# Minibinder design against a bacterial CDGSH zinc finger protein

The target is a bacterial iron-binding zinc finger CDGSH type domain-containing protein.

Target sequence: MDEVRIAQRGPYAVDVCAGQDYFWCRCGRSARQPFCDGSHQGTGLRPLKLHAERSETLFFCGCKHSHTPPLCDGTHNDL

Starting binder sequence: SSEEDRFELEMKVMAELVPFVEEENRKAAKAIEKEAKAAGGSPSSSGGGFDVAAAKAKYQKEIKKRVNKRKAELMAEFAKQQ

Predicted structure:
Amino acid sequence: MDEVRIAQRGPYAVDVCAGQDYFWCRCGRSARQPFCDGSHQGTGLRPLKLHAERSETLFFCGCKHSHTPPLCDGTHNDL
Amino acid sequence: SSEEDRFELEMKVMAELVPFVEEENRKAAKAIEKEAKAAGGSPSSSGGGFDVAAAKAKYQKEIKKRVNKRKAELMAEFAKQQ
């Protein structure tokens, strides 16, 4: 399993649409952060699917080391 | 496998759908601002003025419909490429 890359040291604020599934980039390699673009292929890391229950602003982990993935928990402050 | 193919399809669709949702939200916010201005020249909700919360709920329902339609179009398009 390849090492996780930090995409950014802070959350990505995204307005999600109720009823949609979001594919969070776990590996940090996507050109379309915070979401997967297929660059995880061959890393052994898979995107994490999040189902949006309601339309709201969510804060996705950018450092990829959150203990509550796919959402930010402040871990980026300790890197 | 057909399950992995479906996962890949949904992932590719959502990569294109995310910016579409962002644009729809941006358009709705601008439209609400314009409607509030036209309703009284003030963004106040007091005194029988413009109800911003109701307008947001209306546009969110419209956005959800448009997002579902766009998603279906993208699903069909990407399925042809597989």
């Amino acid at each position: 399993m390849d090492e996780v890359r930090i995409a950014q040291r802070g959350p990505y604020a995204v307005d999600v649409c109720a009823g949609q599934d979001y594919f969070w980039c776990r590996c940090g390699r996507s050109a379309r952060q915070p979401f997967c673009d297929g660059s995880h292929q061959g890393t052994g890391l898979r995107p994490l699917k999040l189902h949006a229950e309601r339309s709201e602003t969510l804060f996705f982990c950018g450092c990829k080391h959150s203990h509550t993935p796919p959402l930010c928990d402040g871990t980026h402050n300790d890197l | 496998s057909s399950e992995e193919d479906r996962f890949e399809l949904e992932m590719k669709v959502m990569a294109e759908l995310v910016p579409f949702v962002e644009e729809e939200n941006r358009k709705a916010a601008k439209a609400i601002e314009k409607e509030a201005k036209a309703a009284g020249g003030s963004p106040s909700s007091s005194g029988g003025g413009f109800d911003v919360a109701a307008a947001k709920a209306k546009y969110q329902k419209e956005i959800k419909k448009r997002v579902n339609k766009r998603k279906a179009e993208l699903m069909a398009e990407f399925a042809k490429q597989q």

All structures and effects on binding are computer predictions, not measurements.

## Round 1

Under the binder substitutions Phe7Met + Ala15Leu + Lys64Val, the predicted interface becomes far weaker. The starting binder, which remains the working design, rests Phe7 on target Phe23 and Pro47, and its Ala15 makes a backbone hydrogen bond to target Arg32. The variant cannot be placed reliably, so the cause is unclear.

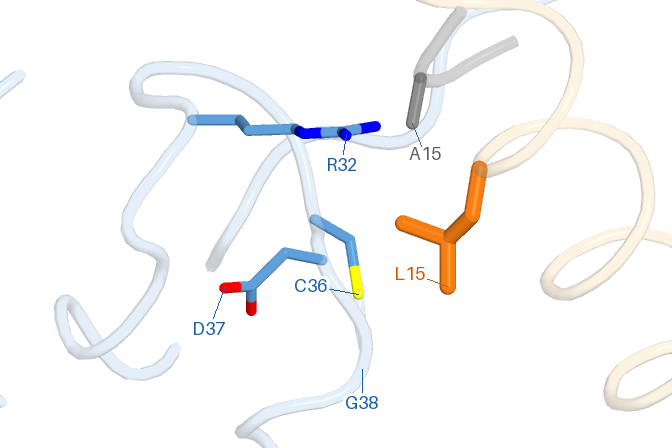
Ala15Leu beside target Arg32 and Asp37, with the old side chain gray, the new one orange and target residues blue. Dashes in these pictures mark polar contacts in a single prediction; the text goes by what most predictions agree on, which may be fewer bonds.

## Round 2

Relative to the working design, Glu4Phe + Glu8Leu + Glu16Lys + Leu17Met greatly weakens the modelled association. No dependable complex emerges, but lost charge pairing is a plausible cause: binder Glu4 and Glu16 form salt bridges with target Arg46 and Arg32, which neither phenylalanine nor lysine can do.

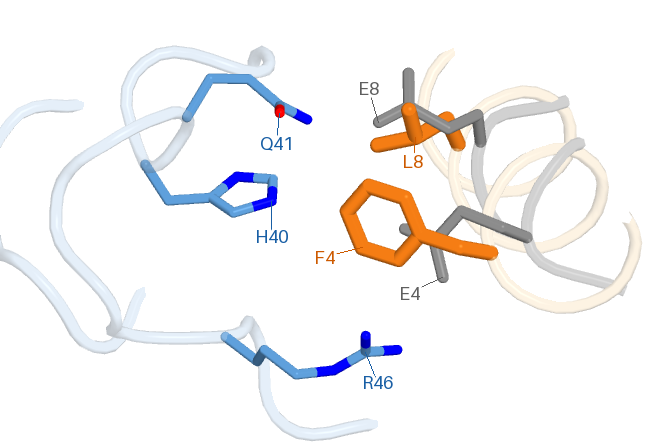
Glu4Phe + Glu8Leu overlaid on the earlier pose, near target His40, Gln41 and Arg46.

## Round 3

With Gln60Leu + Asn68Leu present, the binder's hold is expected to loosen. Leucine side chains cannot supply the hydrogen bonds from Gln60 to target Ser55 and from Asn68 to target Gln20. That may explain the loss, though the variant's placement is uncertain.

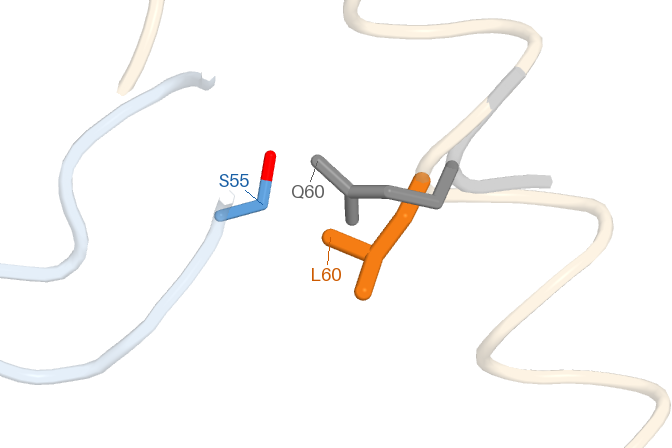
Gln60Leu beside target Ser55.

## Round 4

The Glu10Tyr + Leu17Phe + Gln60Arg + Lys71Leu variant is predicted to bind far less tightly than the working design. It removes a negative charge near target Asp21, but also Lys71's hydrogen bond to target Gln20. Its own contacts are unresolved.

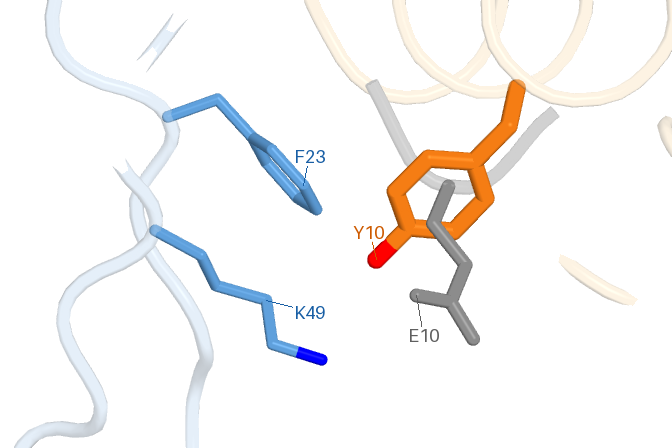
Glu10Tyr overlaid on the earlier pose, near target Phe23 and Lys49.

## Round 5

Under Met11Ile + Lys34Ala + Gly48Pro + Gln60Glu, the computed interface becomes stronger, and this becomes the working design. Branched Ile11 keeps methionine's contact with target Cys36 and trades target Phe23 and His40 for Asp37. Glu60 touches target Ser55 without the former hydrogen bond, while positions 34 and 48 make no lasting contact.

Further along the first helix, Leu17 meets target Gln20, and Val21 and Asn25 reach target Asp15, the latter by a hydrogen bond. The helix may sit better, but no single substitution can be credited.

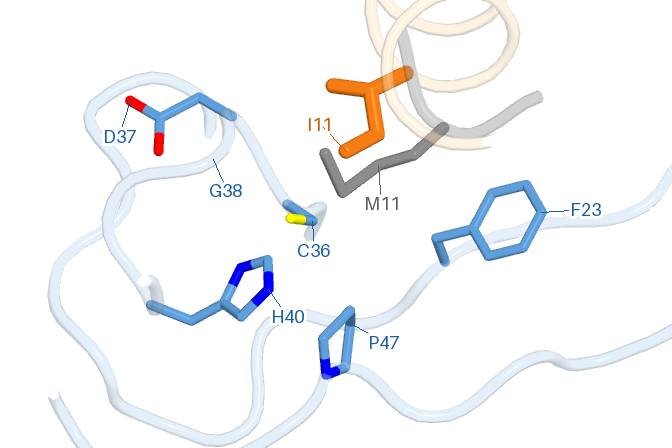
Met11Ile among target Phe23, Cys36, Asp37 and His40.

## Round 6

Relative to the working design, Phe7Met + Tyr59His strengthens the predicted association, and both are carried forward. Met7 stays on target Phe23 and Pro47 but leaves target His40, and Ile11 now reaches target Phe23. Flexible methionine may share this nonpolar patch more easily, although His59 could contribute without steadily touching the target.

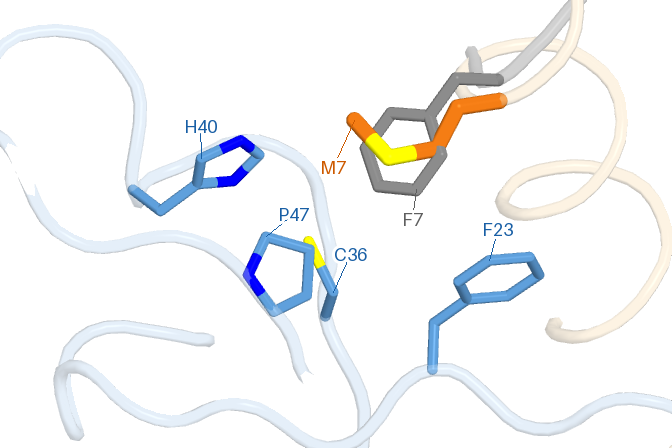
Phe7Met near target Phe23, His40 and Pro47.

## Round 7

With Met7Phe + Ile11Pro + Ala15Leu + His59Tyr present, the modelled hold loosens sharply. The variant undoes the previous round and has no trustworthy placement. Proline probably distorts the helix just where Ile11 lies against target Phe23, Cys36 and Asp37.

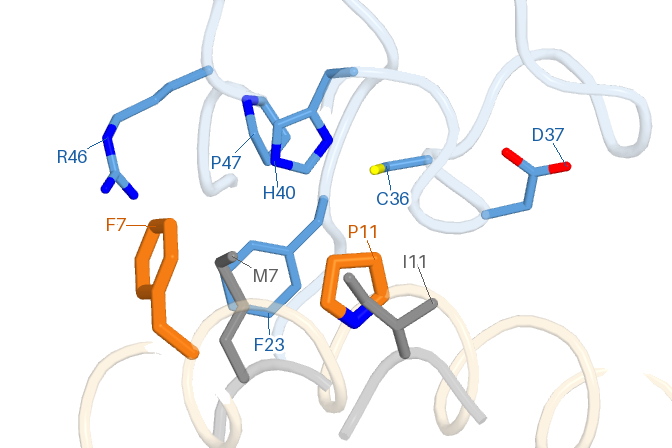
Ile11Pro + Met7Phe near target Phe23, Cys36, Asp37 and Pro47.

## Round 8

The Ala15Leu + Glu16His + Met75Phe variant is predicted to bind far more tightly than the working design, and replaces it. Leu15 keeps alanine's packing and backbone hydrogen bond with target Arg32 and extends to target Asp37. Met14 gains target Phe23 and Phe35, and Glu10 forms a salt bridge with target Lys49.

Positions 16 and 75 make no persistent contact, so leucine's larger nonpolar surface is the likeliest contributor, though it is not isolated. Its poor showing in rounds 1 and 7 may reflect the substitutions around it.

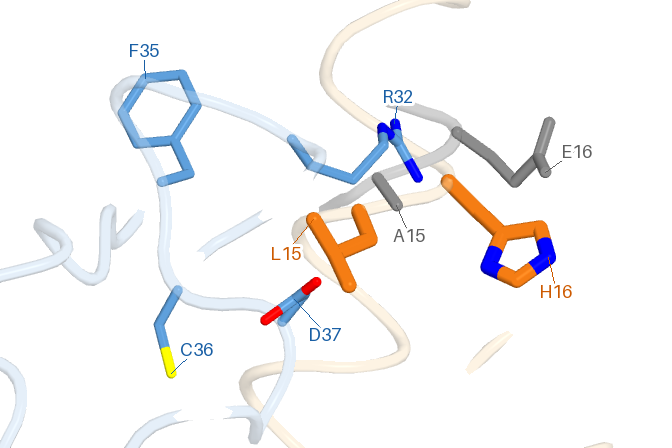
Ala15Leu + Glu16His with target Arg32, Phe35, Cys36 and Asp37.

## Round 9

Under Leu15Gln + Glu60Lys, the predicted interface becomes much weaker. Gln15 hydrogen-bonds to the backbone of target Asp37 but loses target Arg32, while Lys60 touches target Ser55 without the hydrogen bond Glu60 makes in the working design. The new bond apparently does not repay these losses.

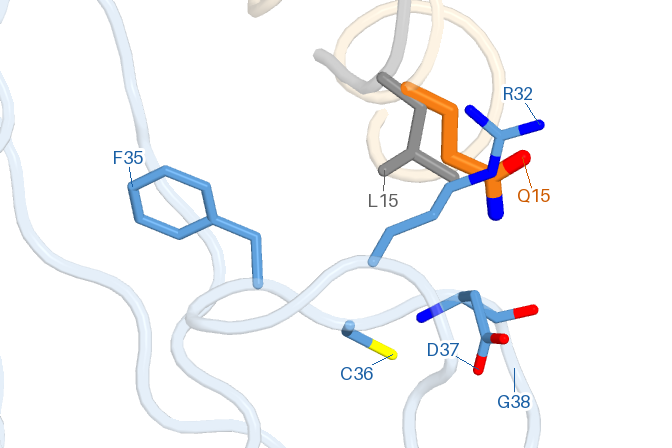
Leu15Gln near target Arg32, Asp37 and Gly38.

## Round 10

Relative to the working design, Met14Asn + Leu15Asn + Val21Gln + Ala55Phe greatly weakens the computed association. Asn14 gives up target Tyr22 and Phe35 and bonds to the backbone of target Asp21, while Asn15 loses the backbone bond to target Arg32. The binder shifts, and Glu60 leaves target Ser55. Short polar side chains seem to cover this aromatic surface poorly.

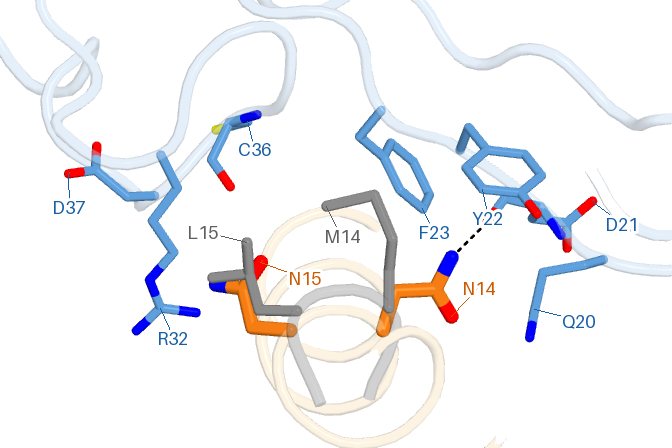
Met14Asn + Leu15Asn near target Asp21, Tyr22, Phe23 and Arg32.

## Round 11

With Met7Phe + Ile11Ala + Leu15Tyr + Glu22Gln present, the hold is expected to loosen greatly. Alanine offers less surface than Ile11 to target Phe23 and Cys36, and tyrosine may crowd target Arg32, but the modelled complex is too uncertain to confirm either.

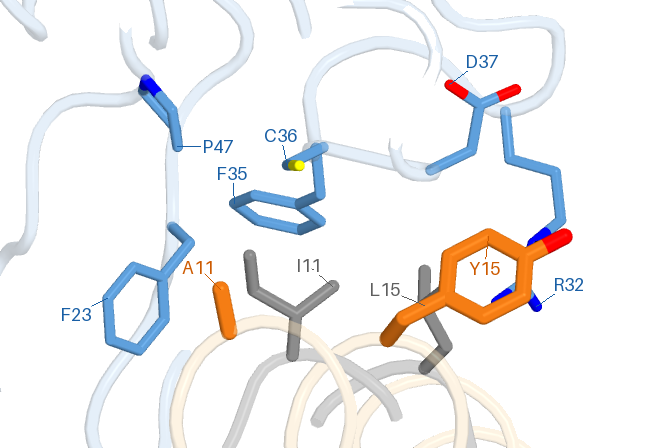
Leu15Tyr + Ile11Ala near target Phe23, Arg32, Cys36 and Asp37.

## Round 12

The Glu10Asp + Leu15Glu + Lys64Arg variant is predicted to bind much less tightly than the working design. Shorter Asp10 loses the salt bridge to target Lys49. Glu15 pairs with target Arg32, but loses the backbone bond and brings negative charge beside target Asp37. These costs appear to outweigh Arg64's closer packing against target Cys17 and Ala18.

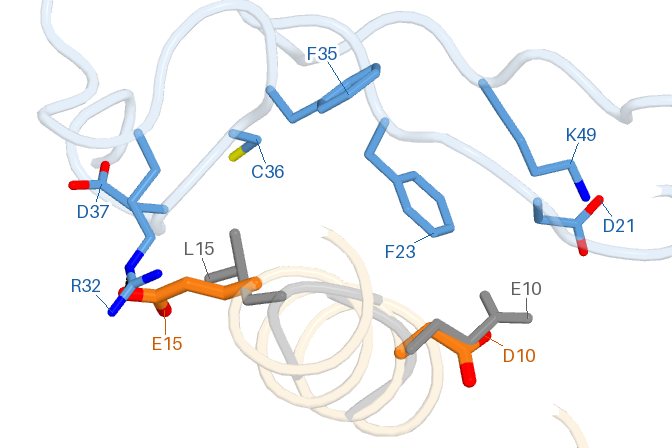
Leu15Glu + Glu10Asp near target Asp21, Arg32, Asp37 and Lys49.

## Round 13

Under Met14Gln + Glu22Gln + Ser44Lys + Ala55Val, the modelled interface becomes weaker. Of these positions, only 14 consistently touches the target. Glutamine keeps target Phe23 and Phe35 and bonds to the backbone of target Phe23 and Cys36, yet loses target Tyr22, suggesting that methionine's nonpolar packing is worth more.

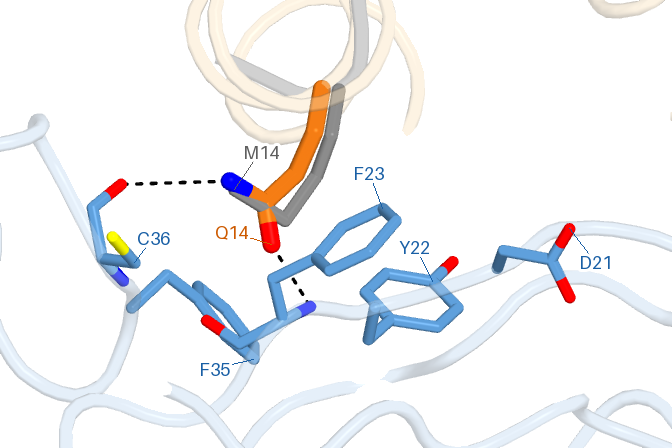
Met14Gln among target Tyr22, Phe23, Phe35 and Cys36.

## Round 14

Relative to the working design, Met7Ala + Glu10Lys + Met14Ile + Glu60Tyr severely weakens the predicted association. No reliable arrangement is found. Possible causes include removing the methionines from target Phe23 and turning the attraction to target Lys49 into repulsion.

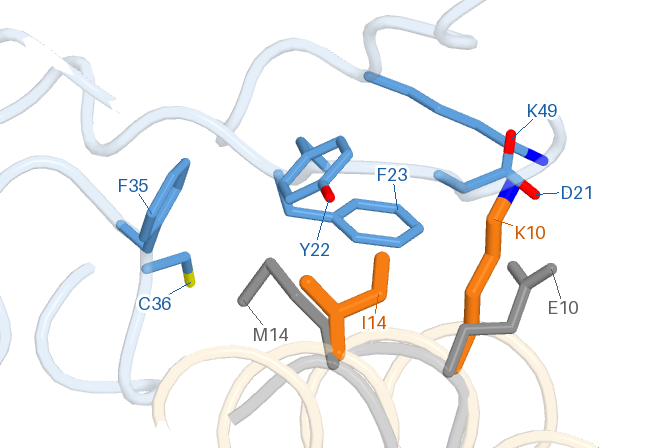
Met14Ile + Glu10Lys overlaid on the earlier pose, near target Tyr22, Phe23, Phe35 and Lys49.

## Round 15

With Met7Phe + Ile11Met + Leu15Ile + Glu60Gln present, the computed hold loosens greatly. Phe7 adds target Arg46, and Met11 adds target His40 and Pro47, but the binder shifts. Ile15 loses target Arg32, Gln60 loses target Ser55, and Met14 leaves target Tyr22 and Phe35. Gains near the start of the helix seem to come at the expense of the central contacts.

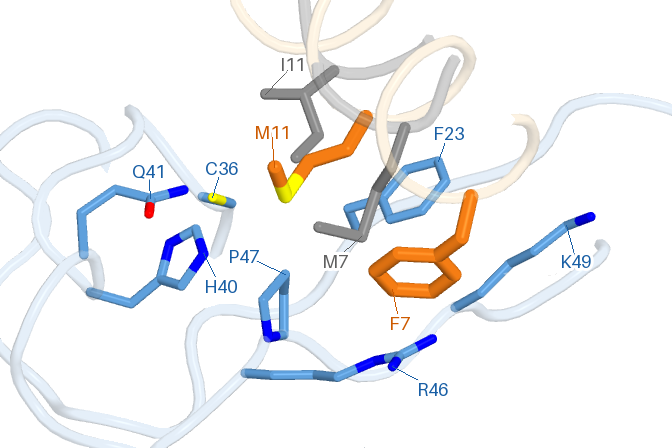
Ile11Met + Met7Phe near target Phe23, His40, Arg46 and Pro47.

## Round 16

The Met7Phe + Ile11Ala + Met14His + Lys64Val variant is predicted to bind far less tightly than the working design. Ala11 no longer reaches target Cys36, His14 trades target Tyr22 and Phe35 for Gln20 and Asp21, and Leu15 loses its backbone bond to target Arg32. Thinner nonpolar packing is a likely cause.

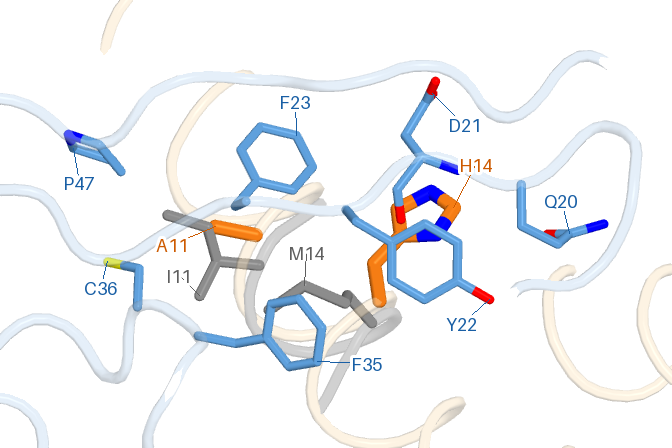
Met14His + Ile11Ala near target Gln20, Asp21, Phe23 and Cys36.

## Round 17

Under Met14Gln + Leu15Phe + Lys64Val, the predicted interface becomes far weaker. Phe15 preserves leucine's contacts, and position 64 still only grazes the target. Suspicion therefore falls on Gln14, which turns toward target Asp21 and leaves both target Tyr22 and, unlike in round 13, target Phe35.

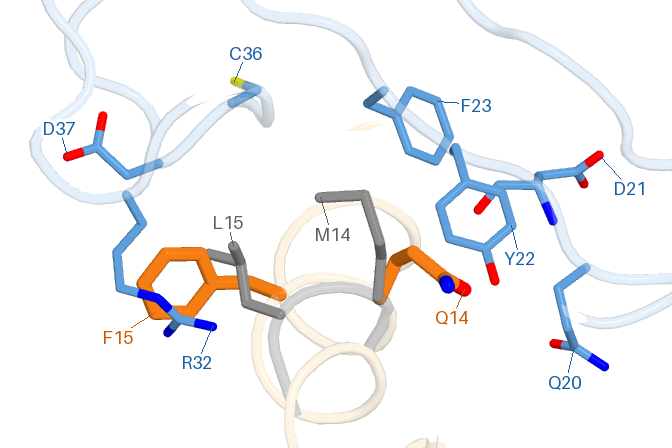
Met14Gln + Leu15Phe near target Asp21, Phe23, Arg32 and Asp37.

## Round 18

Relative to the working design, Met7Phe + Ile11Gln + Met14Gln + Leu15Ile greatly weakens the modelled association. The new contacts cannot be established, but polar amides at positions 11 and 14 plausibly suit the surface around target Phe23 poorly.

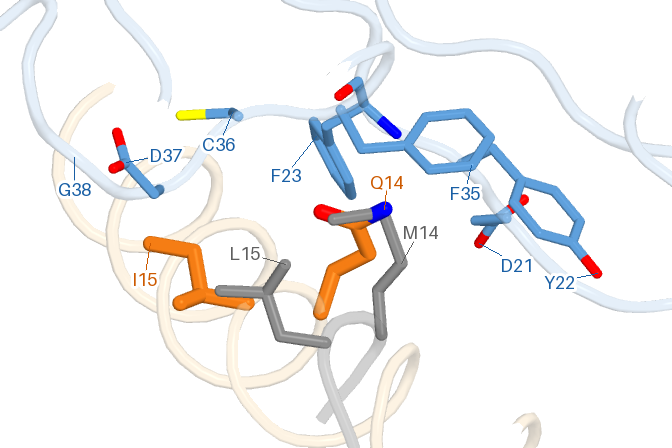
Met14Gln + Leu15Ile near target Tyr22, Phe23, Phe35 and Asp37.

## Round 19

With Glu10Leu + Val18Phe + Pro19Glu + Val67Ala present, the hold is expected to loosen sharply. Glu19 gains a salt bridge to target Arg32, but Leu10 loses the one to target Lys49, and Ala67 falls short of target Cys17 and Gln20. Bulky Phe18 swaps target Tyr22 for Val14 and may displace Met14, which leaves target Tyr22 and Phe35.

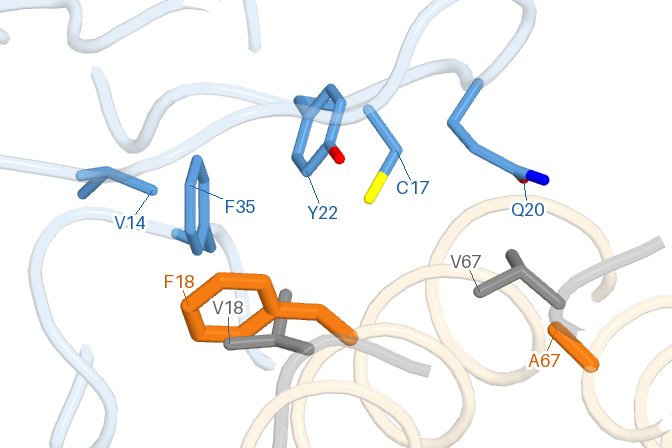
Val18Phe + Val67Ala near target Val14, Cys17, Gln20, Tyr22 and Phe35.

## Final design

The best design comes from round 8 and is predicted to bind far more tightly than the start. It carries Phe7Met + Met11Ile + Ala15Leu + Glu16His + Lys34Ala + Gly48Pro + Tyr59His + Gln60Glu + Met75Phe.

Final sequence: SSEEDRMELEIKVMLHLVPFVEEENRKAAKAIEAEAKAAGGSPSSSGPGFDVAAAKAKHEKEIKKRVNKRKAELFAEFAKQQ

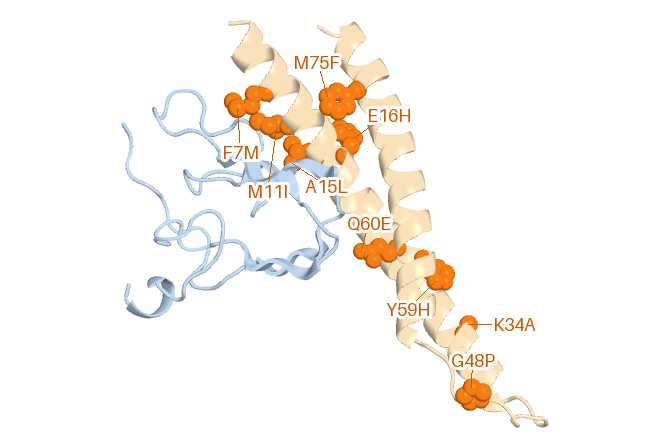
The final complex, with the target pale blue, the binder pale orange and side chains that differ from the start as orange spheres.

## What the target wants

The predictions favor a stripe of medium-sized nonpolar side chains on the binder's first helix. Met7 lies on target Phe23 and Pro47, Ile11 on target Phe23 and Cys36, Met14 across target Tyr22, Phe23 and Phe35, and Val18 on target Tyr22 and Phe35. Leu15 covers target Arg32 and Asp37 while keeping its backbone hydrogen bond.

Around the stripe, the favored design pairs Glu4 and Glu10 with target Arg46 and Lys49, and rests Val21 and Val67 on target Cys17. Polar side chains on the second helix supply hydrogen bonds, from Glu60 to target Ser55 and from Asn68 and Lys71 to target Gln20.

The predictions disfavor polar side chains at binder positions 14 and 15, even when they add bonds. They also disfavor aromatic rings at 15 or 18, alanine, glutamine or proline at 11, and loss of the flanking salt bridges. Because every round combines substitutions, each of these preferences is an inference.